Nanobody mutations against a GIY-YIG domain-containing protein

A tryptophan on one of the target's helices is the landmark of this site, with a second tryptophan and a histidine in the adjoining loop and charged and polar residues around them. The target is a GIY-YIG domain-containing protein from Pseudomonadota, possibly just one domain of it, and the binder is a nanobody (VHH). All structures and changes in binding described here were predicted, and none was measured.

Target sequence: MRERTPCVYILASRPRGTLYIGVTSDLPGRLYQHRNGVTAGFVARYNVQRLVYFETCEAMDGAIAREKQLKRWHREWKLNLIERANPEWNDLASGLGIAEPLSPGD

Starting nanobody: QVQLQESGGGLVQAGGSLRLSCAASGSTYRIYNMGWYRQAPGKEREFVAGILSSGSTSYADSVKGRFTISRDNDTVYLQMNSLKPEDTAVYYCAADAAPRSGSTGGYIYWGQGTQVTVSS

Backbone model:
Amino acid sequence: MRERTPCVYILASRPRGTLYIGVTSDLPGRLYQHRNGVTAGFVARYNVQRLVYFETCEAMDGAIAREKQLKRWHREWKLNLIERANPEWNDLASGLGIAEPLSPGD
Amino acid sequence: QVQLQESGGGLVQAGGSLRLSCAASGSTYRIYNMGWYRQAPGKEREFVAGILSSGSTSYADSVKGRFTISRDNDTVYLQMNSLKPEDTAVYYCAADAAPRSGSTGGYIYWGQGTQVTVSS
Repeated sequence: MRERTPCVYILASRPRGTLYIGVTSDLPGRLYQHRNGVTAGFVARYNVQRLVYFETCEAMDGAIAREKQLKRWHREWKLNLIERANPEWNDLASGLGIAEPLSPGD
Repeated sequence: QVQLQESGGGLVQAGGSLRLSCAASGSTYRIYNMGWYRQAPGKEREFVAGILSSGSTSYADSVKGRFTISRDNDTVYLQMNSLKPEDTAVYYCAADAAPRSGSTGGYIYWGQGTQVTVSS
């Protein structure tokens, strides 16, 4: 079984594209669901599947608080946060053993 | 940790101008982005203007052409011209900062706020 690790993550449709901020205790499982069409909603509707940023947290309460904080950030500050750690907007899911992005480019 | 001190608020008549300043201190922290938010009574705090560490600026639609943000190191300024009664609010300095010895993930720090009142 995968170890459950609370984290906050950001998905993007493309570099500097549409962003989705989420929280989960199982990032690999959550990404698998997105990429295999298991989940509906914003991510599916806007094709926002590329994992461009994530942070691990010690507890779920902390992850939820961080998610709420990031959602209130001005957009350019969110883009800057992503680019500090991932300047080329690479899909970080590859490092988690998930298949390449399902978004063929916009 | 990061301390932000605003100044320059006050009472001004419509059509007038004010210049806000905010100095950030906290030698163990790296300041990335700085800006201004405002909050009128009974409303949510809203973004006004921001400036990235690169120098790139952004403005809320309601203030474009009237407000100018600028930055000198860890001090940010907001020149507010052609002020209107709807600009009345507490203006908060905001900074995106992280410990110099840590990750690049930052947090927003807030000043205490400075009151701007525009009389009609």

Numbering runs sequentially along each chain and follows no antibody scheme. In the starting model, the binder's Asp96 and Ile108 in CDR3 lay against the target's Trp73 and Trp77, and Asp96 formed a salt bridge with the target's Arg84. The backbone of the binder's Thr104 and Gly106 hydrogen-bonded to the target's Arg84 and Arg66, respectively. In CDR1, Tyr32 rested on the target's Arg84, while Asn33 met its Trp77 and hydrogen-bonded to its Asn80. Framework Phe47 sat against the target's His74. Each variant was built on the current lead and compared with it, beginning with this design.

1. For Tyr32Asn/Ser58Asp/Tyr107Gly, the predicted consequence was that binding worsened. The binder's Tyr32 had rested on the target's Arg84, Ser58 in CDR2 had grazed its His74, and Tyr107 in CDR3 had brushed its Arg66, Gln69 and Trp73. The variant could not be placed reliably on the target. Losing an aromatic face against the arginine may have mattered, but the mutations could not be judged separately.

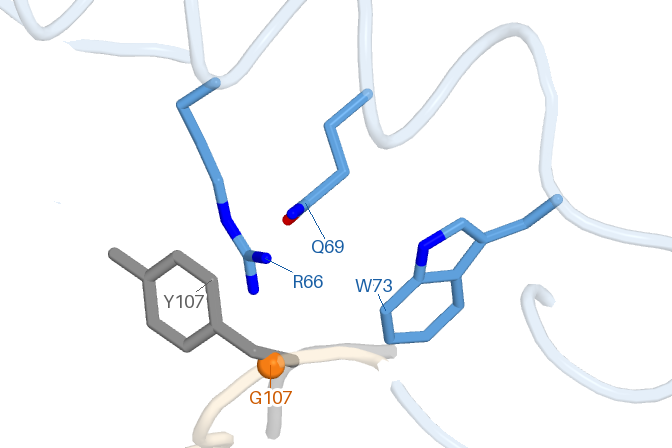
Tyr107Gly laid onto the earlier design's pose near target Arg66, Gln69 and Trp73, with the old side chain gray, the new one orange and target residues blue. In every panel, a dashed line is a polar contact in that particular model; only those that persist from model to model count as bonds in the text.

2. Predicted binding after Met34Thr was about the same. Both side chains at this CDR1 position only skimmed the target's Trp77, as might be expected of a residue that usually points into the nanobody core. The binder's Tyr37 came to lie against Trp77 without evident benefit, and the mutation was not kept.

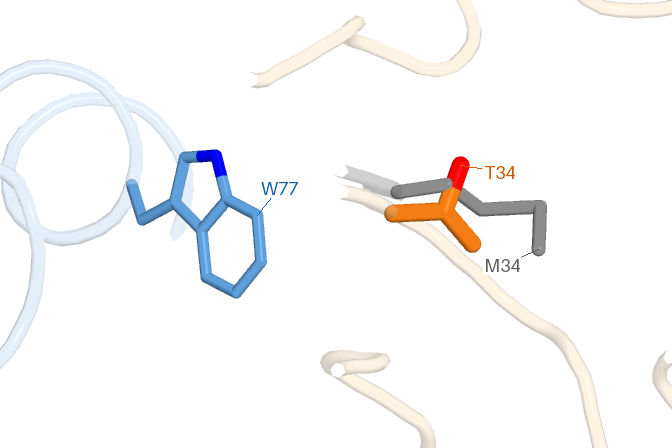
Met34Thr beside target Trp77.

3. The Gly35Leu mutant looked like a step backward in the prediction. Gly35, at the end of CDR1, had lightly touched the target's Trp77, and leucine left no dependable binding pose. The absence of a side chain here may have been what gave the indole ring room.

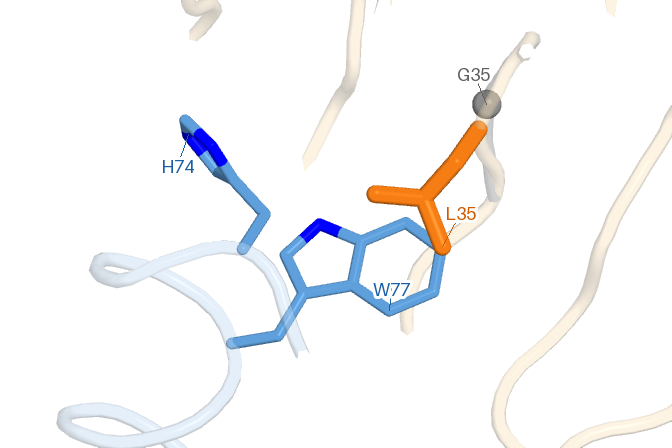
Gly35Leu laid onto the earlier design's pose, with target His74 and Trp77.

4. What Ile108Glu produced was weaker predicted binding. The CDR3 isoleucine had pressed against the target's Trp73 and Trp77, whereas the glutamate variant found no convincing position. Replacing a branched hydrocarbon with a carboxylate probably sacrificed hydrophobic contact and put a charge where it was costly to bury.

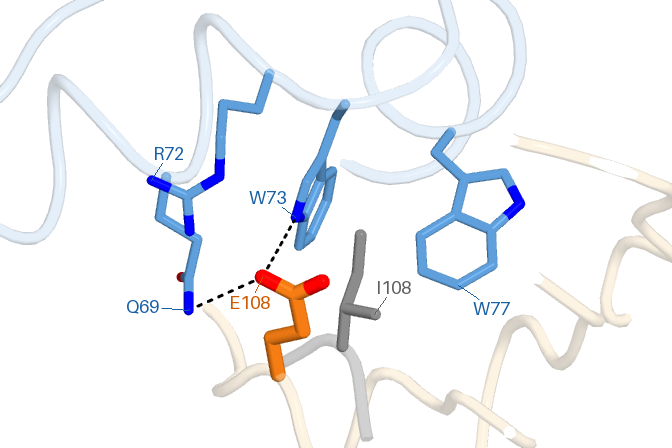
Ile108Glu with target Gln69, Arg72, Trp73 and Trp77.

5. With Gly35Pro, the binder's modelled hold on the target loosened. The glycine's light touch on the target's Trp77 again gave way to an uncertain pose. Proline could have distorted the binder's strand, but crowding would account for both it and leucine.

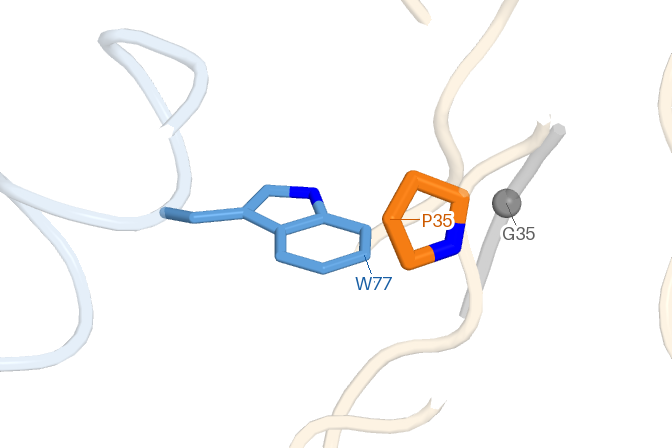
Gly35Pro laid onto the earlier design's pose, with target Trp77.

6. Under Tyr32Thr/Asp96Lys/Gly105Ile, predicted binding worsened. The binder's Tyr32 and Asp96 had both engaged the target's Arg84, and Gly105 in CDR3 had lain at the edge of its Tyr53, Arg66 and Leu81. No trustworthy complex emerged. Turning the arginine's salt-bridge partner into a like charge was a plausible cause, though the lost ring or the added bulk could also have contributed.

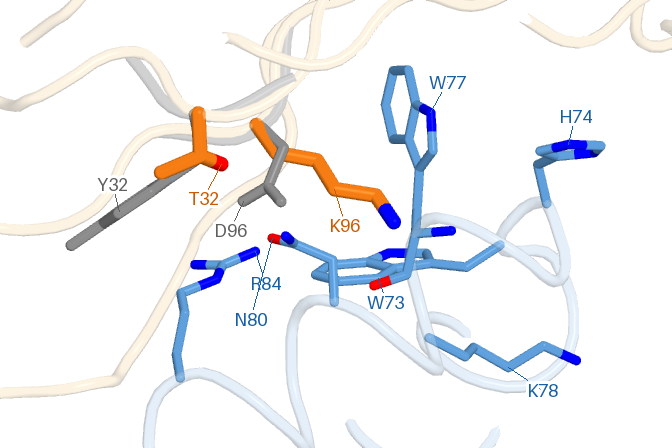
Asp96Lys and Tyr32Thr laid onto the earlier design's pose, with target Trp73, His74, Trp77, Lys78, Asn80 and Arg84.

7. Binding after Asp96Gly was computed to be weaker. This mutation removed the side chain that met the target's Trp73 and Trp77 and paired with its Arg84, and the pose became unreliable. It showed that position 96 mattered in its own right, without separating the value of its charge from that of its shape.

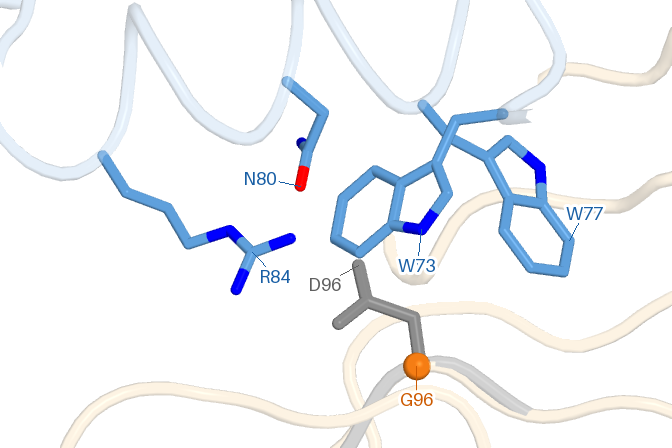
Asp96Gly laid onto the earlier design's pose, with target Trp73, Trp77, Asn80 and Arg84.

8. The Leu52Phe mutant came out of the prediction as a setback. Leu52 in CDR2 had made only glancing contact with the target's Glu76 and Trp77, yet phenylalanine left the complex poorly defined. The larger, more rigid ring may not have fitted beside the helix. The starting design remained the current lead.

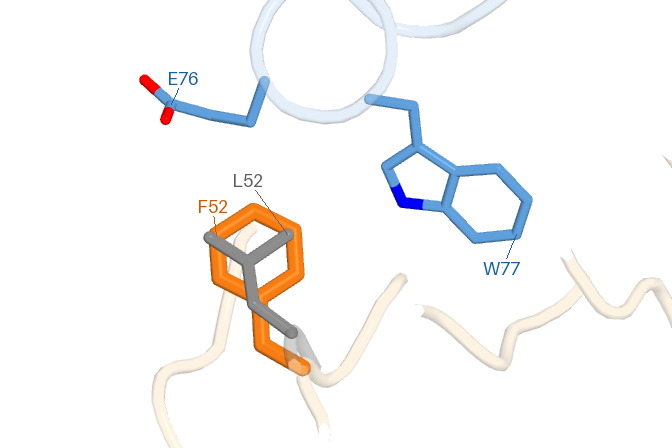
Leu52Phe with target Glu76 and Trp77.

9. Tyr107Thr produced tighter predicted binding. The CDR3 tyrosine had merely brushed the target's Arg66, Gln69 and Trp73, while threonine formed a hydrogen bond to Gln69. A compact, neutral hydroxyl side chain seemed to suit this polar edge better than a large, loosely engaged ring. The variant became the current lead.

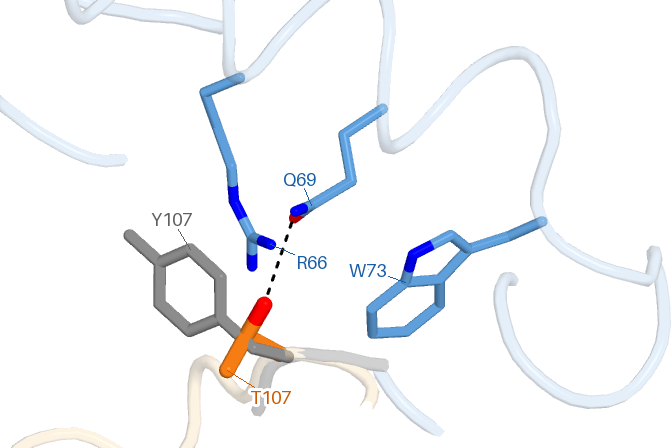
Tyr107Thr with target Arg66, Gln69 and Trp73.

10. With Asp96Glu, the binder's predicted hold tightened. Like aspartate, glutamate lay against the target's Trp73 and Trp77 and formed the salt bridge with its Arg84, so the contacts alone did not explain the gain. The extra methylene may have let the carboxylate reach the arginine more comfortably while offering more carbon surface to the rings. Glu96 joined Thr107 in the current lead.

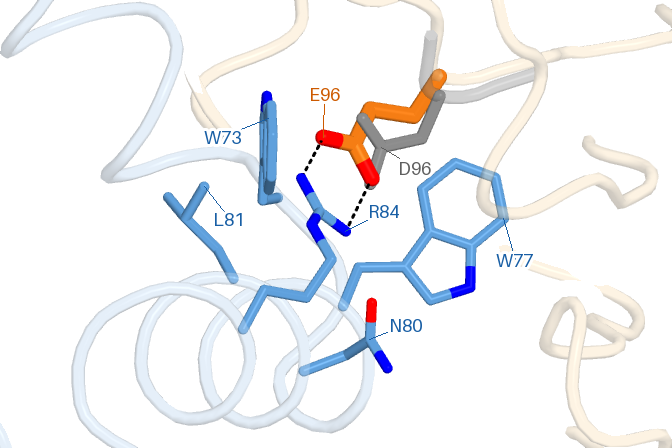
Asp96Glu with target Trp73, Trp77, Asn80, Leu81 and Arg84.

11. The computed consequence of Thr107Asp was that binding worsened. In the current lead, Thr107 now only grazed the target's Arg66 and Gln69, whereas aspartate did hydrogen-bond to Gln69. That bond was therefore a poor guide to the outcome. Threonine's advantage may have come from its modest size and neutrality, with aspartate paying more to shed water than it recovered.

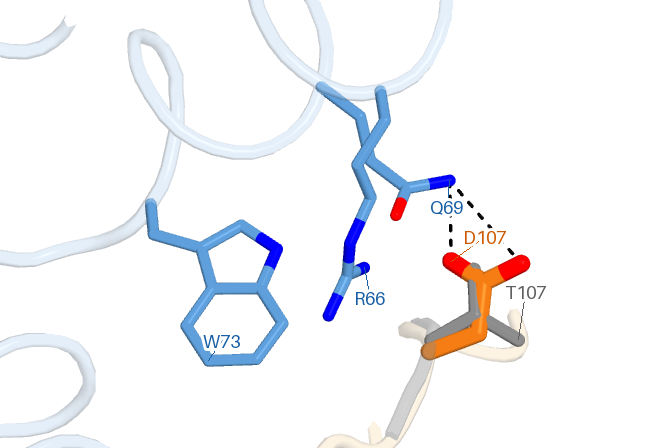
Thr107Asp with target Arg66, Gln69 and Trp73.

12. Predicted binding after Gly35Leu, now made on the lead carrying Glu96 and Thr107, was much weaker. Where glycine had just reached the target's Trp77, leucine once more left no credible pose. The CDR3 changes had apparently done nothing to make room for a side chain here.

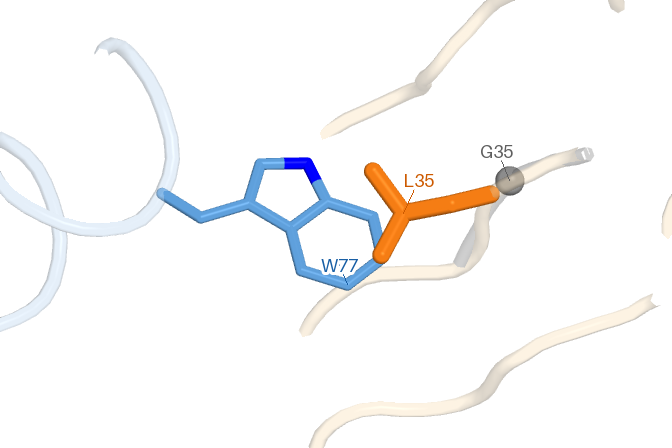
Gly35Leu laid onto the earlier design's pose, with target Trp77.

13. The Ser53Glu/Gly105Ser/Gly106Ser mutant looked like an improvement in the prediction. The binder's position 53, in CDR2, had no consistent target contact before or after. Gly105 had skirted the target's Tyr53, Glu55, Arg66, Leu81 and Arg84, while Ser105 settled against Glu55 and hydrogen-bonded to it. Ser106 kept the backbone hydrogen bond to the target's Arg66 and added a hydrogen bond to its Arg84. Meanwhile, the binder lost a hydrogen bond that Ser58 had by then made to the target's His74, along with the one from the Thr104 backbone to Arg84. Small hydroxyl side chains plausibly suited this charged patch, but no mutation was tested alone. All three passed into the current lead.

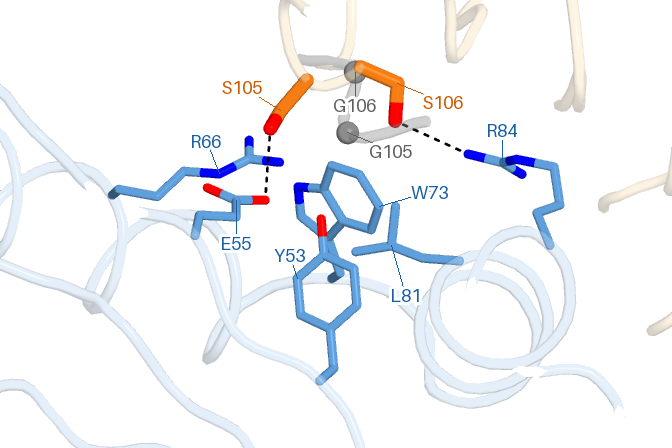
Gly105Ser and Gly106Ser with target Tyr53, Glu55, Arg66, Trp73, Leu81 and Arg84.

14. Pro99Arg left predicted binding essentially unaltered. Neither residue at this CDR3 position kept up any contact with the target, which probably explained why so large a chemical change was tolerated. Proline stayed.

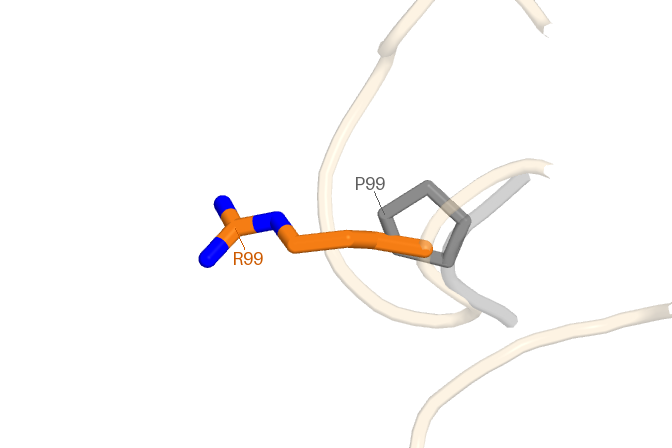
Pro99Arg, with no target residue close enough to be drawn.

15. With Glu96Val, the binder's modelled hold loosened sharply. Glutamate had joined the target's Trp73, Trp77 and Arg84 through one side chain, and the valine variant had no reliable pose. Hydrophobicity beside the tryptophans was evidently not enough. Taken with the glycine, aspartate and glutamate results, this suggested a need for a carboxylate within reach of the arginine.

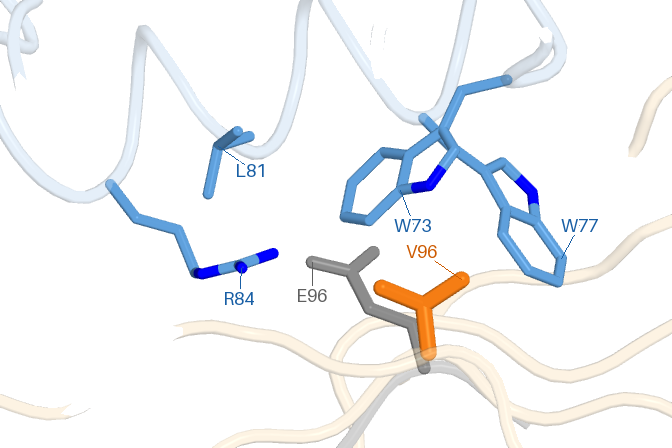
Glu96Val laid onto the earlier design's pose, with target Trp73, Trp77, Leu81 and Arg84.

16. As for Ser58Asp on its own, predicted binding held about level. The CDR2 serine had lightly touched the target's His74 and Glu76, while aspartate lay against His74 and hydrogen-bonded to it. The cost of desolvation, or of a negative charge near Glu76, may have cancelled that gain. Serine was retained.

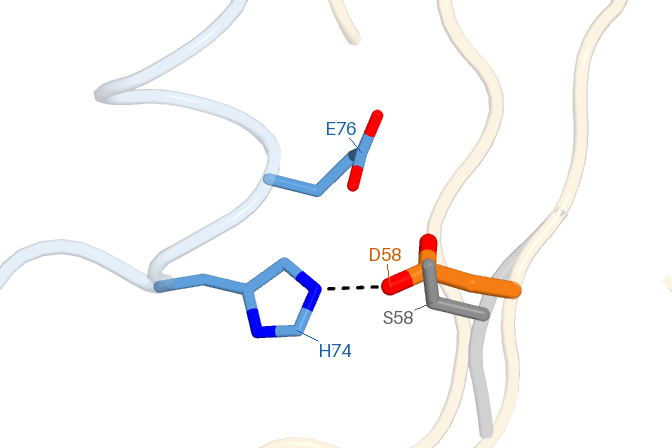
Ser58Asp with target His74 and Glu76.

17. Binding after Ser58Ile was predicted to be weaker. Isoleucine made fuller contact than serine with the target's His74 and Glu76, but the binder's Leu52 lost its seat against the target's Asn80. A bulky nonpolar group may have covered polar atoms without satisfying them and nudged CDR2 away from the helix. The mutation was dropped.

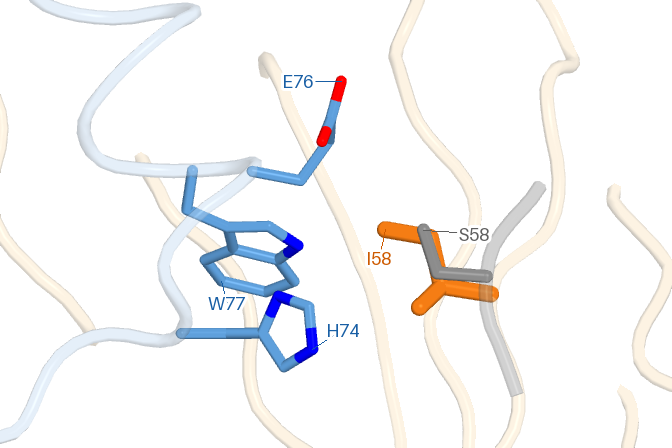
Ser58Ile with target His74, Glu76 and Trp77.

18. The Thr28Asp mutant looked like a wash in the prediction. This CDR1 position had no lasting contact with the target as either residue, so the added charge presumably had little to act on. The current lead was unchanged.

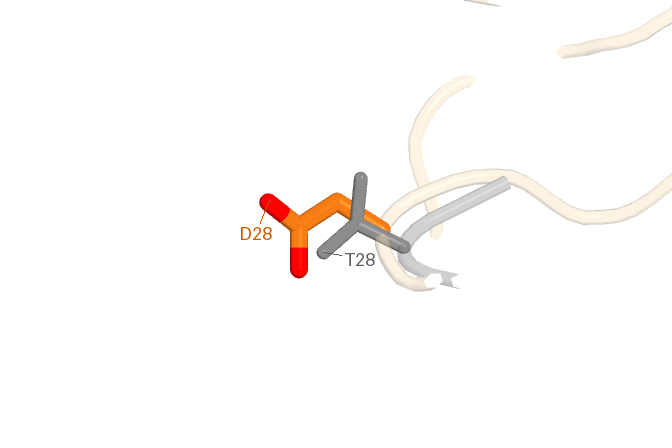
Thr28Asp, with no target residue close enough to be drawn.

The best design overall was variant 13, which carried Ser53Glu/Asp96Glu/Gly105Ser/Gly106Ser/Tyr107Thr. It was predicted to bind far better than the starting nanobody, and its interface was modelled with confidence.

Final nanobody: QVQLQESGGGLVQAGGSLRLSCAASGSTYRIYNMGWYRQAPGKEREFVAGILESGSTSYADSVKGRFTISRDNDTVYLQMNSLKPEDTAVYYCAAEAAPRSGSTSSTIYWGQGTQVTVSS

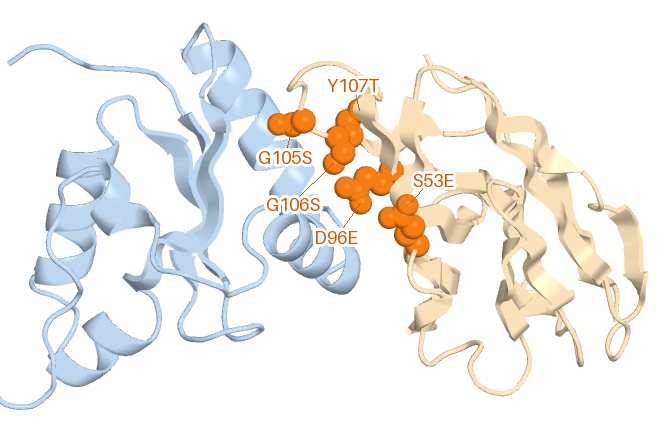
The whole final complex, with the target pale blue, the binder pale orange and the side chains that differ from the start as orange spheres.

The predictions favored a binder built around the target's Trp73, Trp77 and Arg84. Binder position 96 met all three and needed an acidic side chain, with glutamate preferred to aspartate. The hydrophobic Ile108 covered both tryptophans, and Gly35 appeared to leave space for Trp77. Around this core, the binder's Tyr32 lay on the target's Arg84, Asn33 on its Trp77 and Asn80, Leu52 on its Asn80 and Phe47 on its His74, although Tyr32, Asn33 and Phe47 were never varied alone.

At the polar rim, the predictions favored small, neutral hydroxyl side chains: threonine at binder position 107 near the target's Gln69, and serines at 105 and 106 toward its Glu55, Arg66 and Arg84, the serines supported only as a set with Glu53. Binder position 58 accepted serine or aspartate, and the substitutions at 28, 34 and 99 made little difference. The predictions argued against losing the acid at 96, placing a negative charge at 107 or 108, and adding bulk at 35, 52 or 58, even where a mutation brought a new hydrogen bond or more contact.